# Nanobody variants against a PTS IIA component from Dielma fastidiosa

The target was the PTS system N-acetylgalactosamine-specific IIA component/PTS system mannose-specific IIA component from Dielma fastidiosa.

Target sequence: MANLLIVSHGNLAKEMTATARMIMGDFEGVHVLGLQADDHIETFYEKIKKECEQASDGLLILTDLAGGSPFIQASRCYYDMFERKTIEVVTGTNLAIVIECISQRAYKNVHELKELALSVGAGSIKSFEINKEVK

Starting nanobody, numbered sequentially along the chain: EVQLVESGGGVVQPGGSLRLSCAASGFFFAFYLMSWVRQAPGKGPEWVSAISGLAGVTYYADSVKGRFTISRDNSKNTLYLQMNSLRPEDTALYYCAKDKVTGKPRSYDISSQGTLVTVSS

In silico complex, binder last:
């Protein structure tokens, strides 16, 4: 079963995972890394790399912002290791992505989980609207 | 406390149809992957189908693909199983389950009575 690694600026990854536990209960194989303002980027990269090396059944890396250091360093880990490790990287993560990936990873490999994350991410962002068509 | 109450079972001829319902309470139903599991007389539990909470992604055992349709109504906290083209081997006690996929594949807490489906002439 694929592991999840949530990588964000600050405490966002930690808080999204804590909220997922409050909603869904306990789960395993979901790890978090937060980049703090004074962190050294190479040390942060090495932490992500360690998670990639420890994942035996594949790793989905979920990051917060495109173009941010979490995404850049996760993408760097992908390029360094893709020949010997099954890794996918997705950015723009929200809570719906985290919940759906946790609930479905027993049924999907890491590549299918990436496609799920992309679909859920796009579909979960909605505006309030009055639905005037009633069936 | 988690409660799951199944209904809609009965006796039906081969080729017939039934719709099962599962009323859920005591947890955030809309966010859980939900499963149907069945147990035939003298056999162990067999997973039948699952549906994810928010995205509504469905999964089926090979033995029921094309004949069974899982669905849910999150506004009513209700899970459904539409069973068509029923066969004698579908005879079983049917349970709905809150799936504990977090950390273990197809991990279930089954605490309900189930609903009996009998397919016979």
């Amino acid at each position: 079963m694929a592991n999840l690694l949530i990588v964000s600026h600050g405490n966002l990854a930690k808080e999204m995972t804590a909220t997922a536990r409050m909603i869904m209960g306990d789960f395993e194989g979901v790890h978090v890394l937060g980049l703090q303002a004074d962190d050294h980027i190479e040390t942060f990269y090495e932490k992500i790399k360690k998670e990639c090396e420890q994942a035996s059944d594949g790793l989905l890396i979920l990051t917060d912002l495109a173009g941010g250091s979490p995404f850049i360093q996760a993408s760097r880990c992908y390029y360094d290791m893709f020949e010997r490790k099954t890794i996918e990287v997705v950015t723009g993560t929200n809570l719906a992505i985290v919940i759906e990936c946790i609930s479905q990873r027993a049924y999907k490999n890491v590549h299918e989980l990436k496609e799920l994350a992309l679909s859920v991410g796009a579909g979960s962002i909605k505006s309030f609207e009055i639905n005037k068509e009633v069936k | 406390e988690v409660q799951l109450v199944e209904s809609g079972g009965g006796v039906v001829q081969p080729g017939g149809s039934l719709r099962l319902s599962c009323a859920a309470s005591g947890f955030f139903f809309a966010f859980y992957l939900m499963s149907w599991v069945r147990q035939a007389p003298g056999k162990g539990p067999e997973w039948v189908s699952a549906i994810s909470g928010l995205a509504g992604v469905t999964y089926y055992a090979d033995s029921v693909k094309g004949r069974f349709t899982i669905s849910r109504d999150n506004s009513k906290n209700t899970l459904y199983l539409q069973m068509n083209s029923l066969r004698p081997e579908d005879t079983a006690l049917y349970y709905c389950a809150k799936d504990k996929v977090t950390g273990k594949p197809r991990s279930y807490d089954i605490s309900s009575q189930g609903t009996l489906v009998t397919v016979s002439s």

All structures and outcomes here were predicted, and none rests on a binding measurement.

## Step 1: T102W

Binder Thr102 was replaced with tryptophan. The starting design could not be placed reliably on the target, so the threonine had no assignable contacts. The variant underperformed in silico and was set aside. Its placement was also uncertain, leaving no structural explanation.

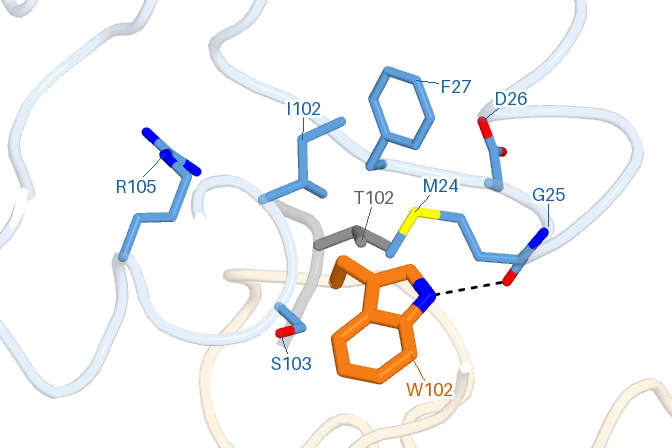
T102W near target Met24, Phe27 and Ile102, with the old side chain gray, the new one orange and target residues blue. Throughout, dashed lines are the polar contacts of just the one model drawn; the text follows the consensus of the predictions, so the two can differ.

## Step 2: V57D and V101P

Binder Val57 became aspartate and Val101 became proline, neither valine having any known partners. Predicted affinity increased, and this variant became the working design.

The complex now had a defined arrangement. Asp57 lay against target Gln104, hydrogen-bonded to it and formed a salt bridge with target Lys108, while Pro101 rested on target Met24. Polar pairing and a stiffer loop may both have helped, but neither substitution was tested alone.

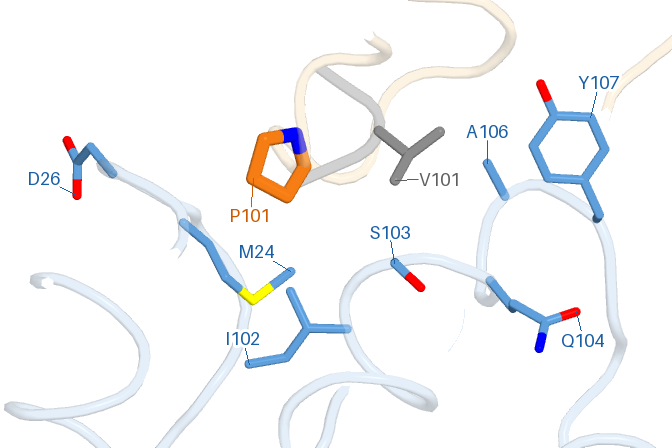
V101P with target residues including Met24, Ile102 and Ala106.

## Step 3: G53T and K104D

Binder Gly53, which grazed target Glu100, became threonine. Binder Lys104, in marginal contact with target Met1 and Ala106, became aspartate. The pair was far inferior by the score and was dropped.

No dependable binding mode remained. Threonine may have crowded a turn suited to glycine, or the charge reversal may have disturbed the other loop.

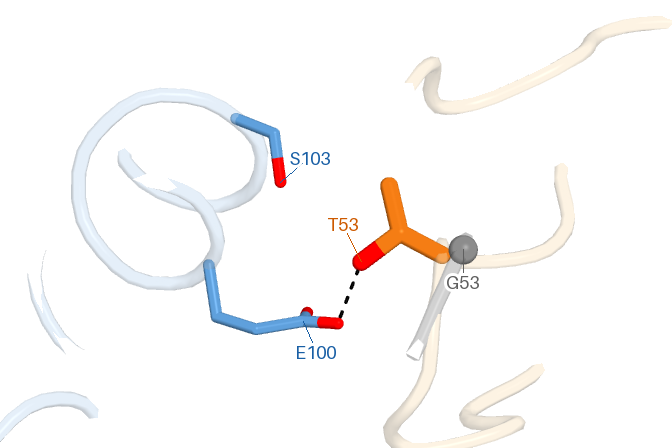
G53T beside target Glu100 and Ser103.

## Step 4: L54W

Tryptophan replaced binder Leu54, which sat against target Ala96 and Glu100 and hydrogen-bonded to the latter through its backbone. The variant was predicted to bind more weakly, so leucine stayed.

Trp54 kept the interactions with Glu100 and reached target Val120, Gly123 and Ser124, but left Ala96. Binder Leu33 also gained contact with target Gln104, and binder Arg106 with target Tyr107. The large ring perhaps fitted this helical surface poorly despite its wider reach.

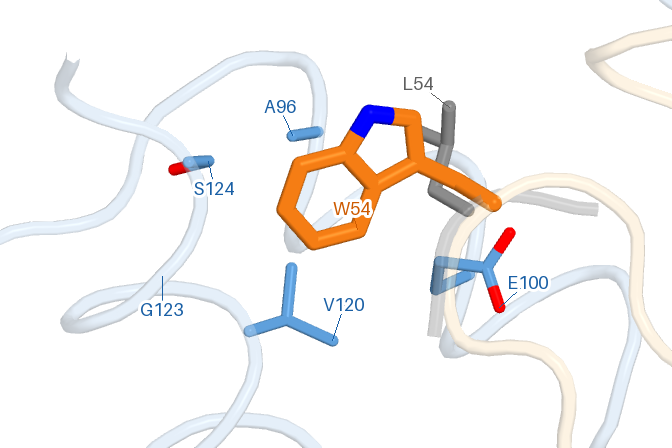
L54W among target Ala96, Glu100, Val120, Gly123 and Ser124.

## Step 5: S35I and G53N

Binder Ser35 became isoleucine and Gly53 became asparagine. They had only brushed target Tyr107 and Glu100, respectively. Predicted affinity decreased, and neither substitution was kept.

The variant could not be positioned with confidence. Both replacements of Gly53 had now coincided with that problem, suggesting a need for glycine's small size or flexibility, although each came with a second substitution.

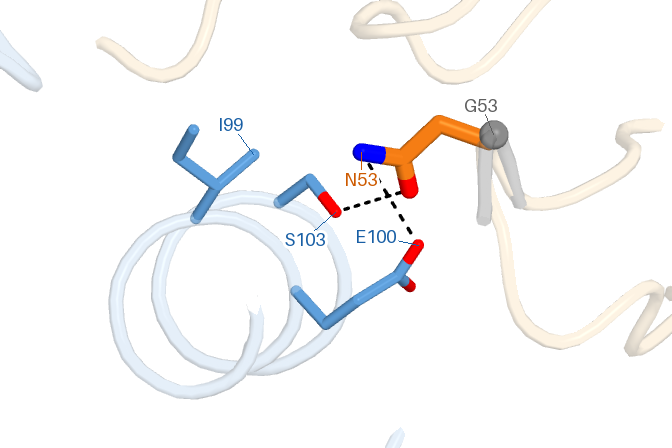
G53N near target Ile99, Glu100 and Ser103.

## Step 6: L33H

Binder Leu33, nestled against target Ser103 and Tyr107, was changed to histidine. This variant underperformed the working design by a wide margin in silico and was discarded.

Its placement was too uncertain to assign contacts. A flat, polar ring was probably a poor stand-in for leucine's hydrocarbon surface next to the target tyrosine.

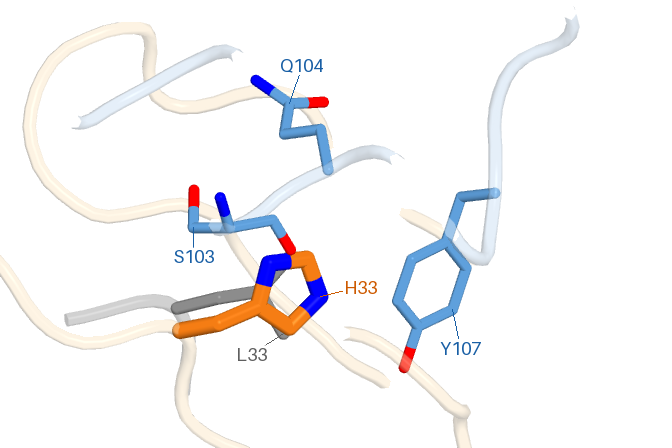
L33H with target Ser103, Gln104 and Tyr107.

## Step 7: Y32L

Leucine replaced binder Tyr32, which leaned on target Met24 and hydrogen-bonded to the backbone of target Ile23 and Met24. The variant was predicted to bind more tightly, and Y32L joined the working design.

Leu32 retained the Met24 contact while giving up the hydrogen bonds. Those bonds may not have repaid the cost of accommodating a bulky ring, whereas a smaller aliphatic side chain could still cover the methionine.

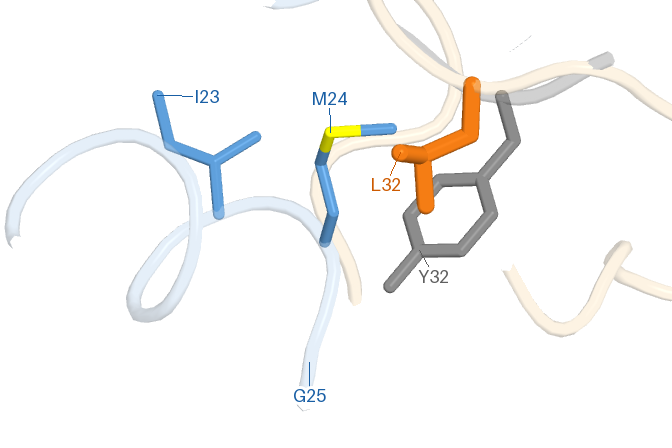
Y32L beside target Ile23, Met24 and Gly25.

## Step 8: L33H alongside Leu32

Histidine was tried at binder position 33 again, now with leucine next door. Leu33 still contacted target Ser103 and Tyr107. The result was inferior by the score, and Leu33 was retained.

This time the complex was well defined, with His33 touching Tyr107 but no longer Ser103. That supported the inference that leucine filled the space between them better.

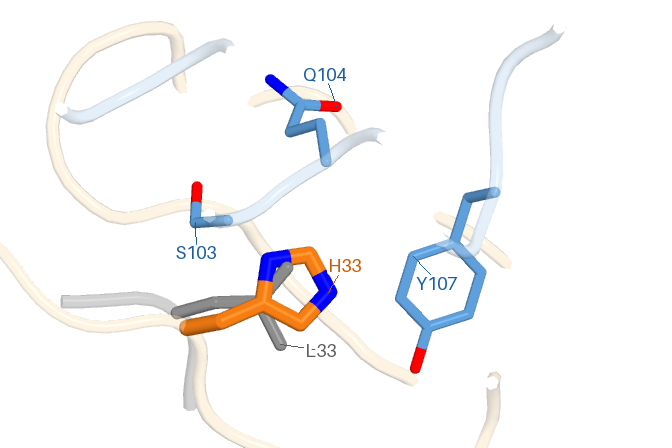
L33H in the Leu32 design, with target Ser103, Gln104 and Tyr107.

## Step 9: L33R

The same binder leucine, lying against target Ser103 and Tyr107, was exchanged for arginine. Predicted affinity decreased sharply, leaving the working design unchanged.

No trustworthy arrangement of the chains emerged. Together with the histidine variants, this suggested that the site favored a compact nonpolar side chain, since burying a polar or charged group means stripping away its water.

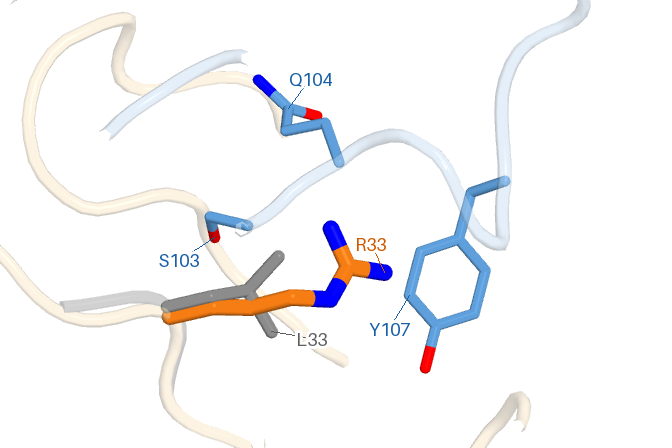
L33R facing target Ser103, Gln104 and Tyr107.

## Step 10: Y59E and P101N

Glutamate replaced binder Tyr59, which contacted target Gln104 and Tyr107 and hydrogen-bonded to Gln104. Asparagine replaced binder Pro101, by now resting on target Met24 and Phe27. The variant was predicted to bind more weakly and was not carried forward.

Glu59 kept only Tyr107. Asn101 stayed against Phe27 and hydrogen-bonded to the backbone of target Met24 and Asp26. Elsewhere, binder Phe28 met target Met22, binder Ala50 met target Tyr107, and the backbone of binder Gly53 bonded to target Glu100. These gains apparently did not offset losing tyrosine's hold on Gln104, proline's rigidity and packing, or both.

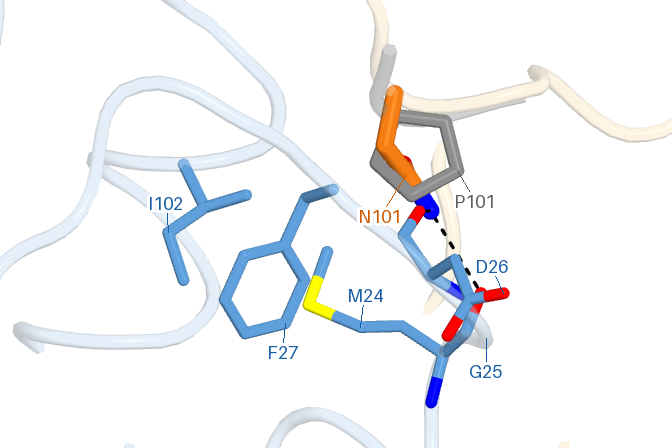
P101N near target Met24, Asp26 and Phe27.

## Step 11: F28W and S52K

Binder Phe28, which lay on target Ile23, became tryptophan. Binder Ser52, which hydrogen-bonded to target Glu100 and Gln104 and sat close against the latter, became lysine. The combination underperformed heavily in silico, and both original residues stayed.

The variant had no reliable placement. A long lysine probably could not reproduce serine's short-range bonds, though the larger ring at position 28 may also have contributed.

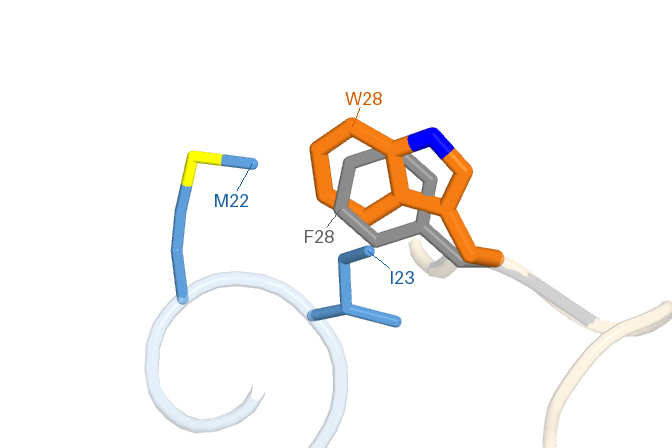
F28W near target Met22 and Ile23, with the variant superimposed on the earlier design's pose.

## Step 12: L54I and R106H

Binder Leu54, in contact with target Ala96 and Glu100, became isoleucine. Binder Arg106, which only skimmed target Tyr107, became histidine. The variant was superior by the score, and both substitutions entered the working design.

Ile54 preserved leucine's contacts and backbone hydrogen bond while adding target Ile99 and Val120. Neighboring binder Ala55 settled against Glu100, and His106 remained peripheral. Isoleucine's branching close to the backbone plausibly suited this hydrophobic patch, but its effect was not separated from that of R106H.

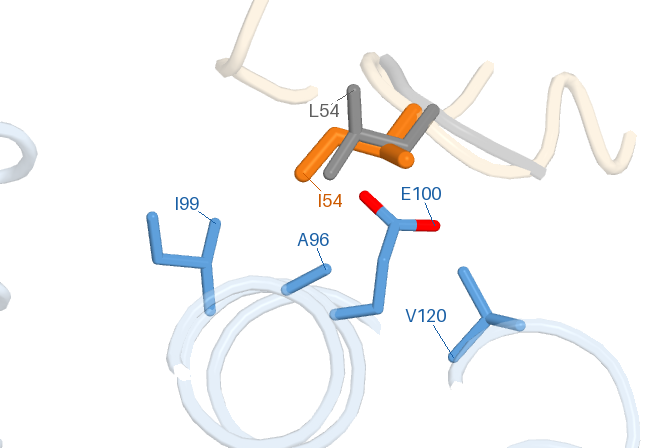
L54I among target Ala96, Ile99, Glu100 and Val120.

## Step 13: L32N

Asparagine replaced binder Leu32, which at this point touched target Ile23 and Met24. The variant outperformed the working design in silico and took its place.

Asn32 traded the nonpolar contacts for a hydrogen bond to the Ile23 backbone, and binder Lys98 gained one to the Met24 backbone. A short amide seemingly satisfied the target's main chain without tyrosine's bulk, perhaps leaving room for the lysine to approach.

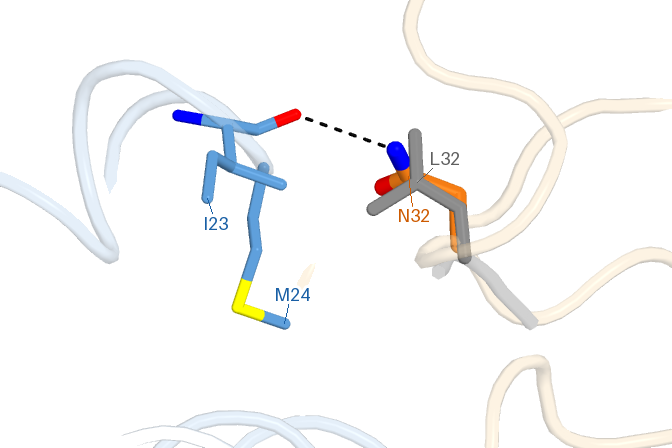
L32N next to target Ile23 and Met24.

## Step 14: S52D and D57Q

Binder Ser52 became aspartate and Asp57 became glutamine. Both had touched and hydrogen-bonded to target Gln104, and Ser52 also bonded to target Glu100. The variant was predicted to bind much more weakly and was rejected.

Its binding mode was unresolved. Aspartate at position 52 would have put a negative charge beside Glu100, a likely source of repulsion, although losing Asp57 could have mattered too.

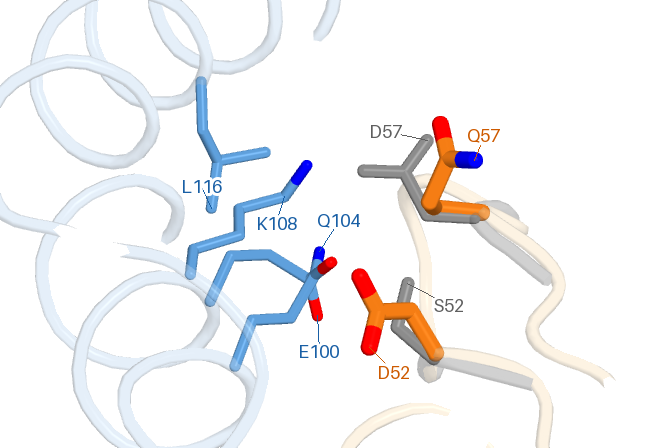
S52D and D57Q overlaid on the earlier design's pose, with target Glu100, Gln104, Lys108 and Leu116.

## Step 15: P105K

Lysine replaced binder Pro105, which rested against target Ala106. Predicted affinity was essentially unchanged, and the working design kept proline.

Lys105 contacted both Ala106 and target Tyr107, and binder Trp47 also reached Tyr107. The extra contacts brought no clear benefit, possibly because the loop lost some rigidity in exchange.

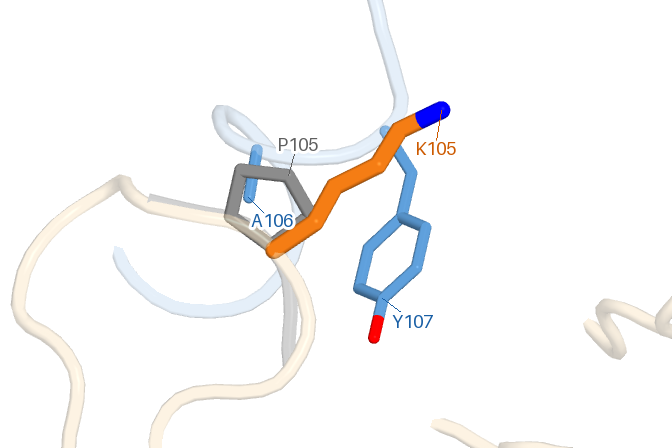
P105K beside target Ala106 and Tyr107.

## Step 16: S52K

Binder Ser52, still bridging target Glu100 and Gln104 through hydrogen bonds, was changed to lysine on its own. By the score the variant was far inferior, so serine remained.

The chains could no longer be placed together reliably, showing that S52K was damaging without F28W. Variants with either charge at this position had now fared poorly, which pointed to size and hydrogen-bond geometry as the likely constraints.

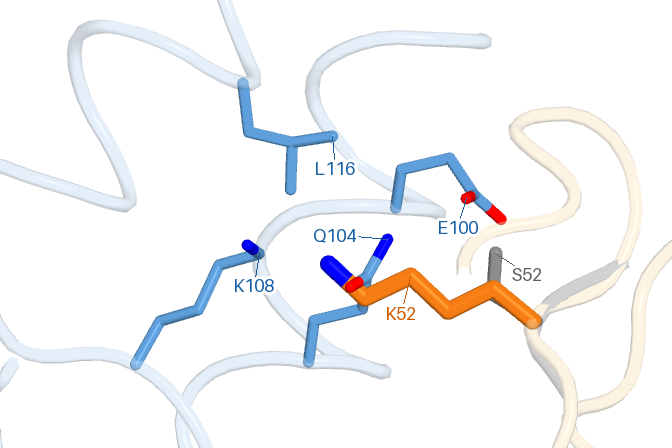
S52K mapped onto the earlier design's pose, near target Glu100, Gln104, Lys108 and Leu116.

## Step 17: F31W and N32Y

Binder Phe31, lying against target Ile23, became tryptophan. Binder Asn32, bonded to the Ile23 backbone, reverted to tyrosine. Predicted affinity decreased greatly, and the pair was not adopted.

Trp31 still contacted Ile23. Tyr32 regained its earlier interactions with target Ile23 and Met24, and binder Asp99 hydrogen-bonded to target Tyr107. However, binder Lys98 lost its bond to Met24, and binder Ala55 lost its packing against target Glu100. The larger adjacent rings may have shifted the binder, though the cost could not be assigned to either alone.

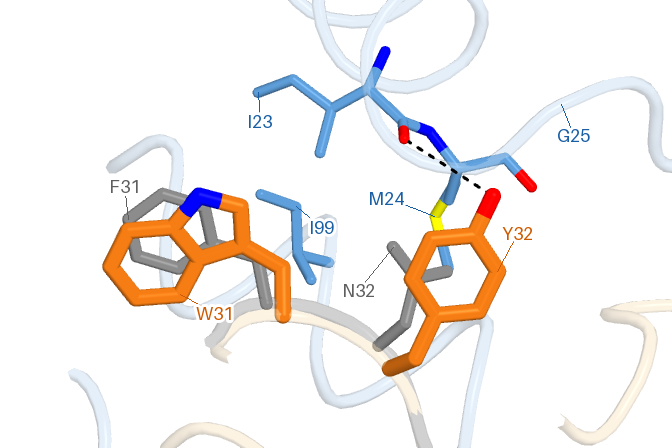
N32Y and F31W with target Ile23, Met24, Gly25 and Ile99.

## The final design

The best design was the one from step 13, differing from the start by Y32N, L54I, V57D, V101P and R106H. It was far superior to the start by the score, and its interface was predicted with confidence.

Final sequence: EVQLVESGGGVVQPGGSLRLSCAASGFFFAFNLMSWVRQAPGKGPEWVSAISGIAGDTYYADSVKGRFTISRDNSKNTLYLQMNSLRPEDTALYYCAKDKPTGKPHSYDISSQGTLVTVSS

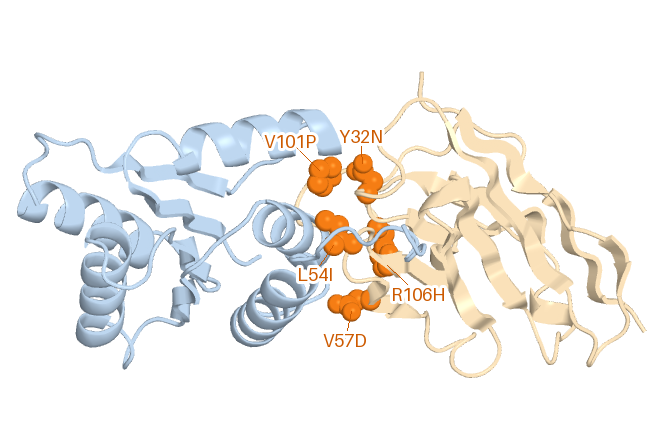
The whole final complex, with the target pale blue, the binder pale orange and side chains that differ from the start as orange spheres.

## What the predictions favored

Around target Glu100 and Gln104, the predictions favored closely fitted hydrogen bonds. Binder Ser52 bridged these residues, Asp57 and Tyr59 bonded to Gln104, and the backbone of Ile54 and Ala55 engaged Glu100. The early salt bridge to target Lys108 did not persist in the final model.

Medium-sized nonpolar side chains were preferred on either side: binder Leu33 against target Ser103 and Tyr107, and binder Ile54 against target Ala96, Ile99 and Val120. Binder Phe28 and Phe31 covered target Ile23, while binder Pro101 met target Met24 and Phe27. Binder position 32 did best with a short amide, which joined binder Lys98 in bonding to the target backbone at Ile23 and Met24. Ile54, Asp57 and Pro101 each arrived in a paired substitution, so their individual benefits remained inferred.

The predictions disfavored histidine or arginine at binder position 33, lysine at 52, and tryptophan at 54 or 102. Paired substitutions also cautioned against aspartate at 52, replacing Gly53, and enlarging the side chains at 31 and 32. Added contacts alone did not reliably raise predicted affinity, and side-chain size and shape appeared to matter more.